# Nanobody variants against a Streptococcus DNA-binding protein

The target is a DNA-binding protein from Streptococcus: MRKRSLREIRKHRRLTQEELALQTGISIRTIARYEKDVAMLRRAKYEKLRLIAAALSVSVDDIFLDDTSVFMKLKH

The starting nanobody, numbered sequentially rather than by an antibody scheme: QLQLVESGGGLVQAGGSLRLSCTASGSMYNAGWFRQGPGKEREFVAYIFSDGGGTYYADSVKGRFTISRDNAKNTLYLQMNSLKSEDTAVYYCAAITSYNPGSIVWGKGTRVTVSS

The predicted pose of the binder on its target:
């Protein structure tokens, strides 16, 4: 299974950044930063990643974070 | 099912004020206002988050608009001051519930026209 970027997953679900912010309680500026800067997304607290994944009907594991140093935070 | 009904729209002169209300049939979790101007895509205006996350505004309305809520009345408000012609739009209430946060519920909208 290929991981997809946060932007790809959001656009596939036809949600704007603003709508995702409403669903997650995460500010628009933070969501925009997460989409533009994968390092920021990798460093996000797991609880924020779970909220985003739930809003997009995916698991956290489906989201592309491509940096092995982050895997310990995301592994079960 | 949550239902949202907006009111308070109308015709107002530039520099004027309006207060929009959104009455919900039940409890709202996160809630906000969006708007769609003529020939434009729907855009975010303001949020109010339920868990102390506060409020957030689009840059175009910051300092002029204030979002607030009265949870006892299941009502969301948007106070719009110093209105400009570019604020002309249909304004939509949007909310999620704690039991179905993956679905945004939208109101039917209320029309605001700002004339110069």
């Amino acid at each position: 299974m290929r991981k997809r970027s946060l932007r790809e997953i959001r656009k596939h679900r036809r949600l704007t950044q603003e709508e995702l912010a409403l669903q997650t309680g995460i500010s628009i500026r933070t969501i925009a930063r997460y989409e533009k800067d994968v390092a920021m997304l990798r460093r996000a607290k797991y609880e924020k990643l779970r909220l985003i994944a739930a809003a997009l009907s995916v698991s956290v594991d489906d989201i592309f974070l491509d940096d092995t140093s982050v895997f310990m935070k995301l592994k079960h | 099912q949550l239902q949202l009904v907006e009111s308070g729209g109308g015709l107002v002169q530039a520099g004027g004020s309006l207060r929009l209300s959104c009455t919900a049939s039940g409890s709202m979790y996160n809630a906000g206002w969006f708007r769609q101007g003529p020939g434009k895509e729907r855009e975010f205006v303001a949020y109010i988050f339920s868990d102390g996350g506060g409020t957030y505004y689009a840059d175009s309305v910051k300092g002029r608009f204030t979002i607030s809520r009265d949870n006892a009345k299941n009502t969301l408000y948007l106070q719009m001051n110093s209105l400009k012609s570019e604020d002309t739009a249909v304004y939509y209430c949007a909310a999620i519930t704690s039991y179905n946060p993956g679905s945004i519920v939208w109101g039917k909208g209320t029309r605001v026209t700002v004339s110069s």

All structures and binding changes here are computed rather than measured, and reflect how a structure prediction model judges each variant's interface.

## CDR3 and the face around CDR2

Binder G102, in the CDR3 loop, only grazes target Q23. What does G102A do?

Predicted binding is stronger, and this variant becomes the parent sequence. A102 rests against target Q23 and makes a backbone hydrogen bond to it, while binder Y99 gains contact with target L51. Alanine is less flexible than glycine, so it may steady the loop against the target.

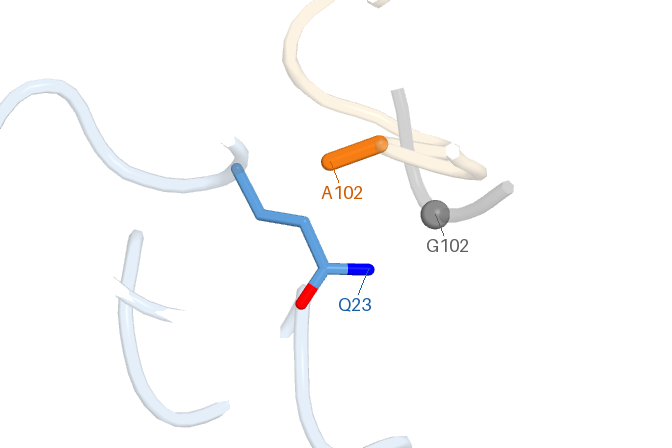
G102A beside target Q23, with the old side chain in gray, the new one in orange and the target residue in blue. Here and below, any dashes link polar atoms that lie close in one sampled model; a bond that most other predictions lack is treated as absent in the text.

Binder Y47, at the edge of CDR2, lies against target A21, L22 and I28, and binder I96 in CDR3 meets target Q23. How does Y47N + I96D fare?

It comes out far behind in the prediction, and the nanobody has no reliable placement. Replacing two large, mostly nonpolar side chains with short polar ones probably removes useful packing, though their effects cannot be separated.

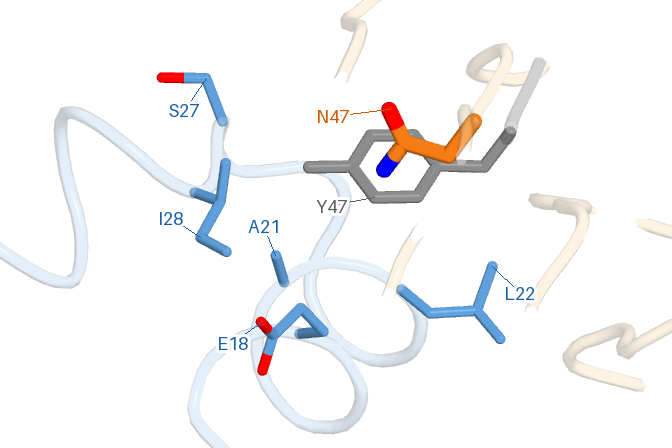
Y47N among target E18, A21, L22, S27 and I28.

What follows from A31V + F49T, where binder A31 in CDR1 skims target L22 and binder F49 in CDR2 covers target A21, G25 and I26?

The pair is predicted to weaken binding greatly, leaving no dependable model of the complex. Branched valine may crowd the base of CDR1, but this variant alone cannot distinguish that from the loss of the ring.

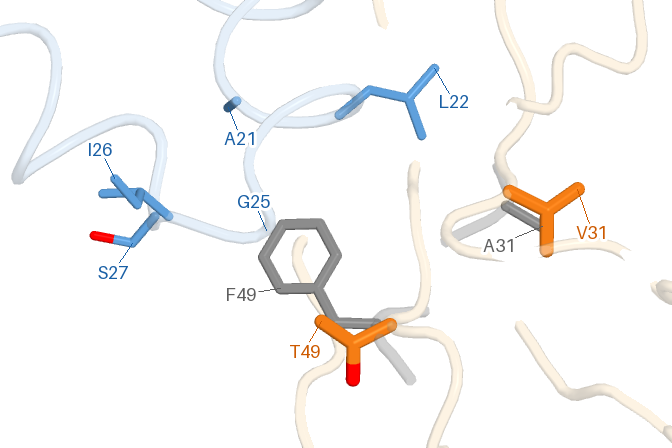
A31V + F49T with target A21, L22, G25, I26 and S27.

Binder S103 in CDR3 has only glancing contact with target Q23. What is the effect of S103Q?

Predicted binding is much weaker. Glutamine makes the same marginal contact with target Q23, so the contacts do not explain the result.

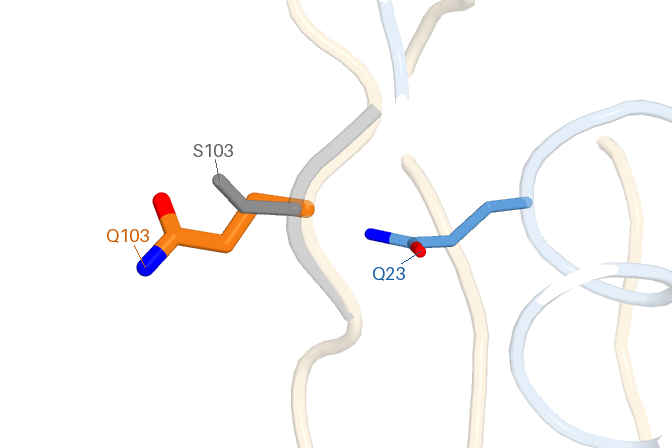
S103Q next to target Q23.

## Around target L22 and Q23

Binder N30 in CDR1 sits against target L22 and hydrogen-bonds to its backbone. How does N30Y compare with the parent sequence?

It falls far behind in the prediction, with no clear binding arrangement. Asparagine's compact amide suits an exposed stretch of backbone, and a bulky tyrosine probably cannot make that bond from the same position.

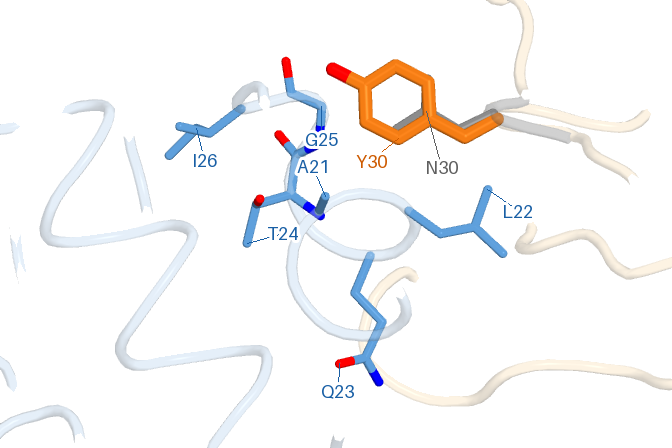
N30Y laid onto the parent's pose, with target residues A21 through I26.

In CDR3, binder A102 contacts target Q23 and makes a backbone hydrogen bond to it, while binder S103 just brushes it. What happens with A102N + S103E?

Binding is predicted to be far weaker, and the nanobody's position becomes uncertain. Since S103Q alone is also costly, a longer side chain at 103 is a plausible cause, although A102N may contribute.

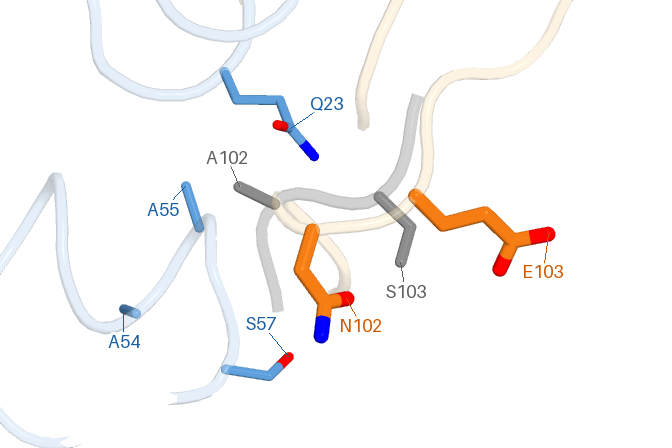
A102N + S103E near target Q23, A54, A55 and S57.

Binder G32, on the strand leaving CDR1, scarcely reaches target L22. Does G32S alter the prediction?

The change is predicted to weaken binding sharply, and no trustworthy complex emerges. Glycine has no side chain, so its role may be to leave room for target L22 or for neighboring binder residues.

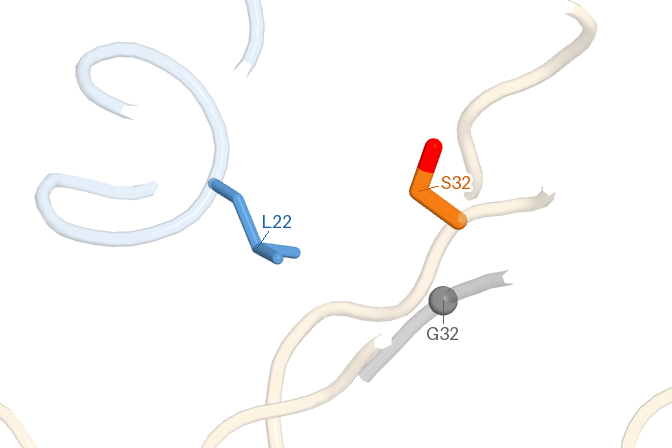
G32S beside target L22.

What does N30W + N100M do, given that binder N30 holds target L22 by packing and a hydrogen bond, and binder N100 in CDR3 lightly touches target A54?

Predicted binding drops steeply, with no settled placement on the target. Tryptophan may repeat the difficulty of tyrosine at 30, putting a large ring where a small amide fits. The effect of N100M is not isolated.

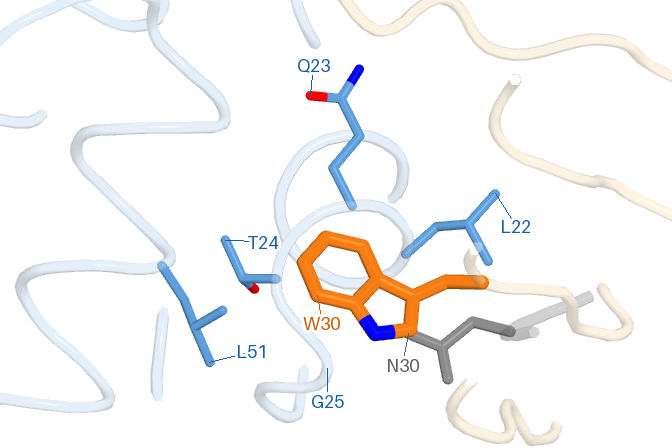
N30W with target L22, Q23, T24, G25 and L51.

Binder A31 makes little contact with target L22. How does the aromatic change A31F fare?

This variant comes out far behind in the prediction and cannot be positioned reliably. Together with the variant carrying A31V, it suggests that there is little spare room here, either at the interface or within the nanobody's own fold.

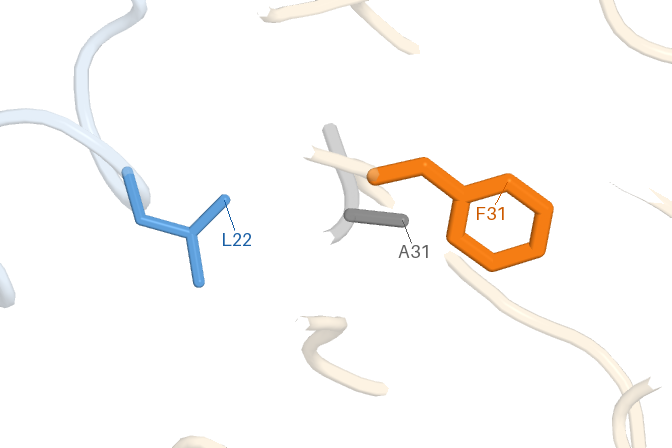
A31F next to target L22.

Binder F49 lies over target A21, G25 and I26, and binder I104 in CDR3 presses against target E19, L22 and Q23. What comes of F49D + I104T?

Predicted binding is much weaker, and the bound arrangement is unresolved. Aspartate may be costly to bury against an uncharged patch, and threonine offers less nonpolar surface to the target helix. Either change or both could be responsible.

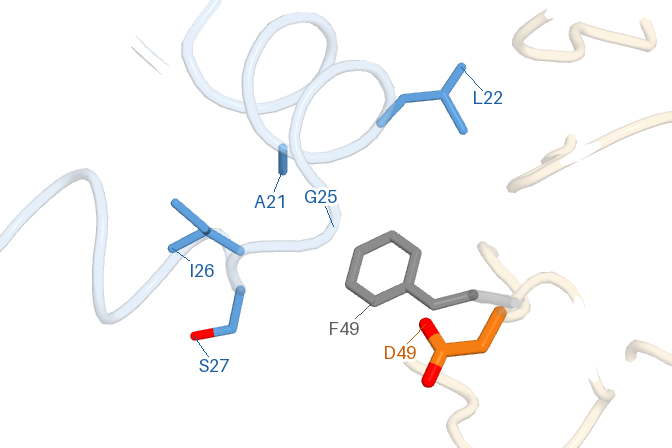
F49D laid onto the parent's pose, with target A21, L22, G25, I26 and S27.

What if I104Y alone replaces the binder isoleucine that meets target E19, L22 and Q23?

A large loss of binding is predicted, with no convincing placement of the nanobody. Isoleucine's compact, branched shape probably fits against these helix residues in a way that a long, flat ring cannot.

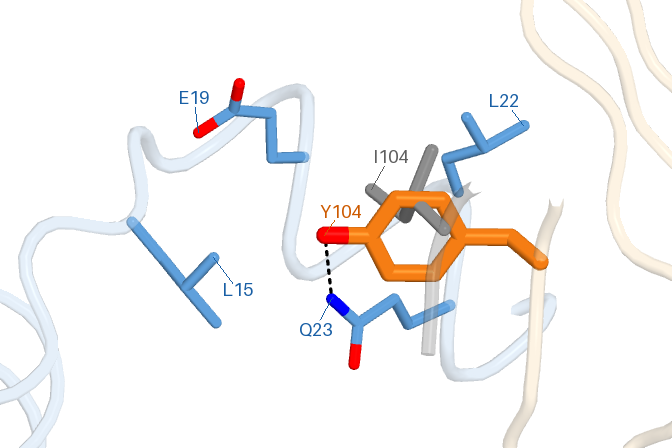
I104Y among target L15, E19, L22 and Q23.

## CDR3 and the target helix around L51 to A55

Binder Y99 in CDR3 leans on target L51. How does Y99P affect the interface?

Predicted binding is weaker, so the parent sequence still carries only G102A. Proline hardly reaches target L51, and binder F34, F44 and A102 lose their packing against target E18, I28 and Q23, respectively. Besides removing the aromatic ring, proline restricts the backbone, which may shift how the whole nanobody sits.

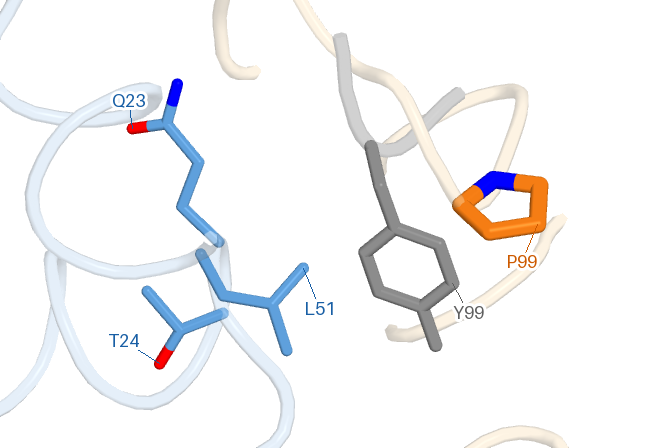
Y99P with target Q23, T24 and L51.

Binder F49 covers target A21, G25 and I26, while binder A102 touches target Q23 and bonds to it through the backbone. Where does F49T + A102E land?

It comes out ahead in the prediction, and both changes enter the parent sequence. E102 keeps the backbone bond and now packs against target A55, while T49 only skims target G25. Binder F34 gains target L22, and binder Y47 trades target I28 for G25 and adds a hydrogen bond to the backbone of target A21. Binder Y99 lets go of target L51, and binder I104 of target L22.

The nanobody seems to settle into a better fit, though neither change can take the credit alone. Threonine is tolerated at 49 here, which points toward A31V as the problem in A31V + F49T.

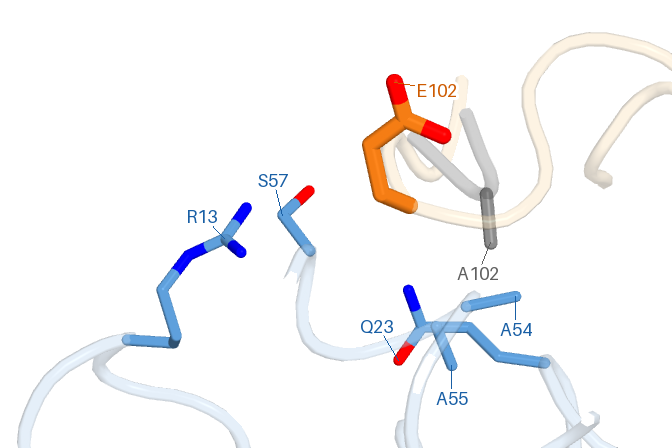
A102E, with the old binder laid onto the new pose, near target R13, Q23, A54, A55 and S57.

## The face over target E19 to I28

Binder N30 still rests on target L22 and bonds to its backbone, and binder I104 now contacts target E19 and Q23. What does N30S + I104S do?

The pair is predicted to weaken binding severely, leaving no well-defined complex. Serine may be too short to make the hydrogen bond at 30 and too small and polar to supply the packing at 104. Their separate shares are unknown.

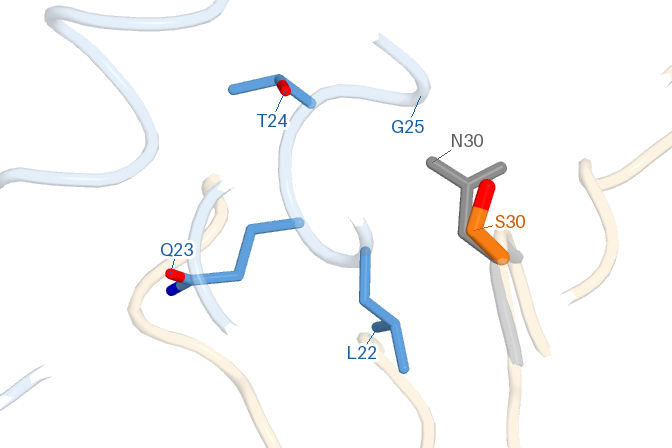
N30S laid onto the parent's pose, with target L22, Q23, T24 and G25.

Binder Y47 lies against target A21, L22 and G25 and hydrogen-bonds to the backbone of target A21 and I26. What is the result of Y47F, which removes its hydroxyl?

The change is predicted to strengthen binding and joins T49 and E102 in the parent sequence. F47 keeps the same packing partners without the hydrogen bonds. The ring seems to be what this largely nonpolar patch needs, and the hydroxyl's bonds may not repay the cost of taking it out of water.

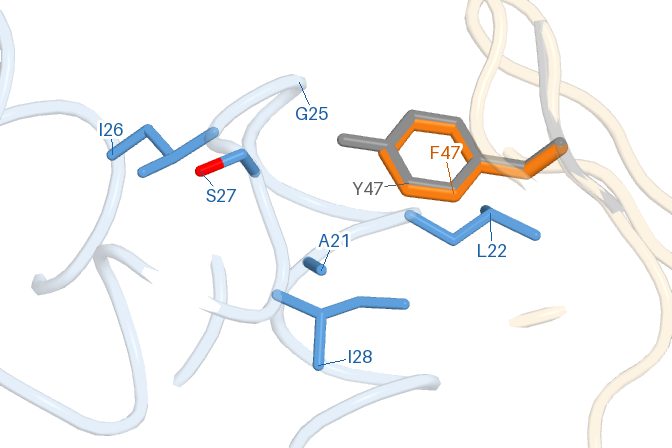
Y47F among target A21, L22, G25, I26, S27 and I28.

Binder A94, at the base of CDR3, is only just in contact with target L22. How does A94V compare?

Predicted binding is far weaker, and the model finds no reliable way to seat the nanobody. As at binder positions 31 and 32, extra bulk may crowd the space around target L22 or disturb the residues lining it.

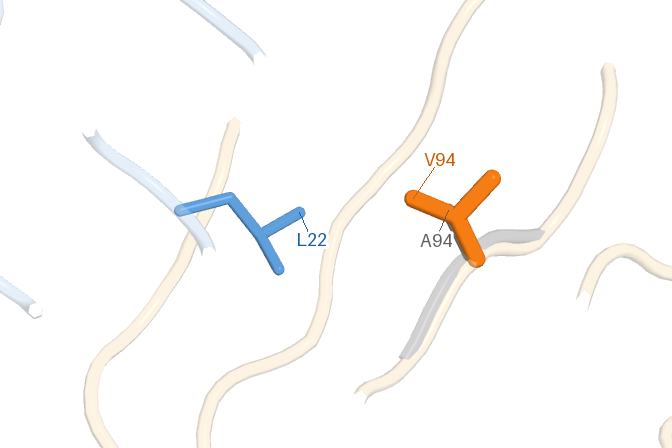
A94V laid onto the parent's pose, beside target L22.

What happens with A31F + F47M, when binder A31 grazes target L22 and binder F47 sits against target A21, L22 and G25?

The variant ends up far behind in the prediction. Both new residues keep their predecessors' contacts, while packing against target L22 passes from binder F34 to binder I104, a shift that explains little. A31F is the likelier cause because it is also costly alone, but the loss of the ring at 47 may add to it.

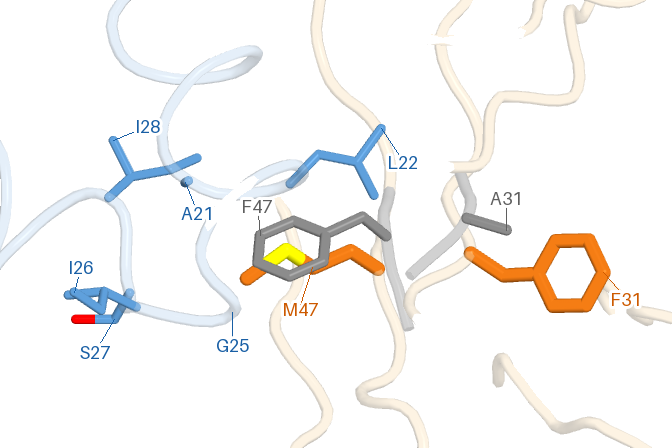
A31F + F47M with target A21, L22, G25, I26, S27 and I28.

Binder Y56, just past the CDR2 loop, rests on target S27, while binder E102 meets target A55 and makes a backbone hydrogen bond to target Q23. How does Y56S + E102M fare?

Predicted binding is much weaker, and neither change is kept. S56 only brushes target S27 and I28, whereas M102 retains the backbone bond and packs against target Q23, A54 and A55. Binder P101 loses its backbone bond to target Q23 and its contact with target A54, and target L22 again passes from binder F34 to I104. The missing tyrosine ring, a displaced CDR3 or both may outweigh methionine's added contacts.

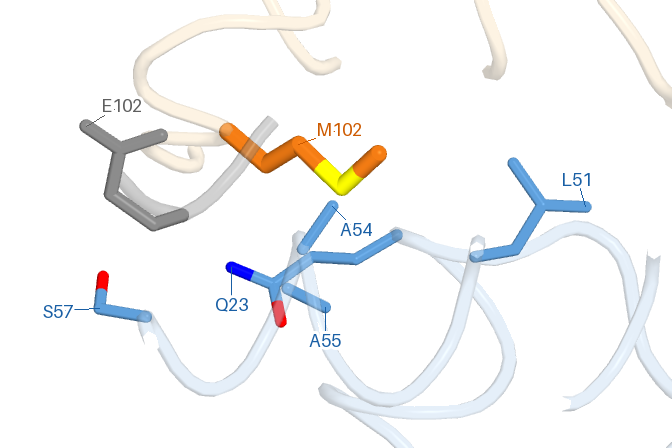
E102M near target Q23, L51, A54, A55 and S57.

## The whole interface

The best design carries Y47F + F49T + G102E relative to the start, and its predicted binding is far stronger: QLQLVESGGGLVQAGGSLRLSCTASGSMYNAGWFRQGPGKEREFVAFITSDGGGTYYADSVKGRFTISRDNAKNTLYLQMNSLKSEDTAVYYCAAITSYNPESIVWGKGTRVTVSS

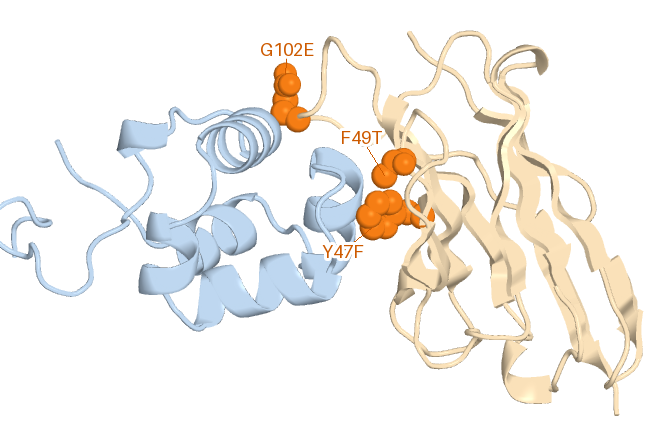
The final complex, with the target in pale blue, the binder in pale orange and the side chains that differ from the start as orange spheres.

In this confidently modelled interface, the nanobody grips the target helix from E18 to Q23 and the loop after it. The predictions favor a compact amide at binder N30, bonded to the backbone of target L22, with the rings of binder F34 and F47 against that leucine. At 47, phenylalanine is preferred to tyrosine. Other binder aromatics extend the face, though none is tested alone: F44 on target E18 and I28, Y56 on target S27, and W106 alongside F34 on target E19.

In CDR3, the favored design keeps the branched, nonpolar I96 and I104 against target Q23, with I104 also reaching target E19. Binder P101 and E102 make backbone hydrogen bonds to target Q23 and rest on target A54 and A55, respectively. Glutamate at 102 is supported only together with threonine at 49, and it forms no modelled salt bridge.

The predictions also favor keeping binder A31, G32, A94 and S103 small, even though they hardly touch the target. They argue against large rings at 30 or 104 and proline at 99. On the less direct evidence of paired changes, they also disfavor short polar replacements at 47, 56, 96 and 104.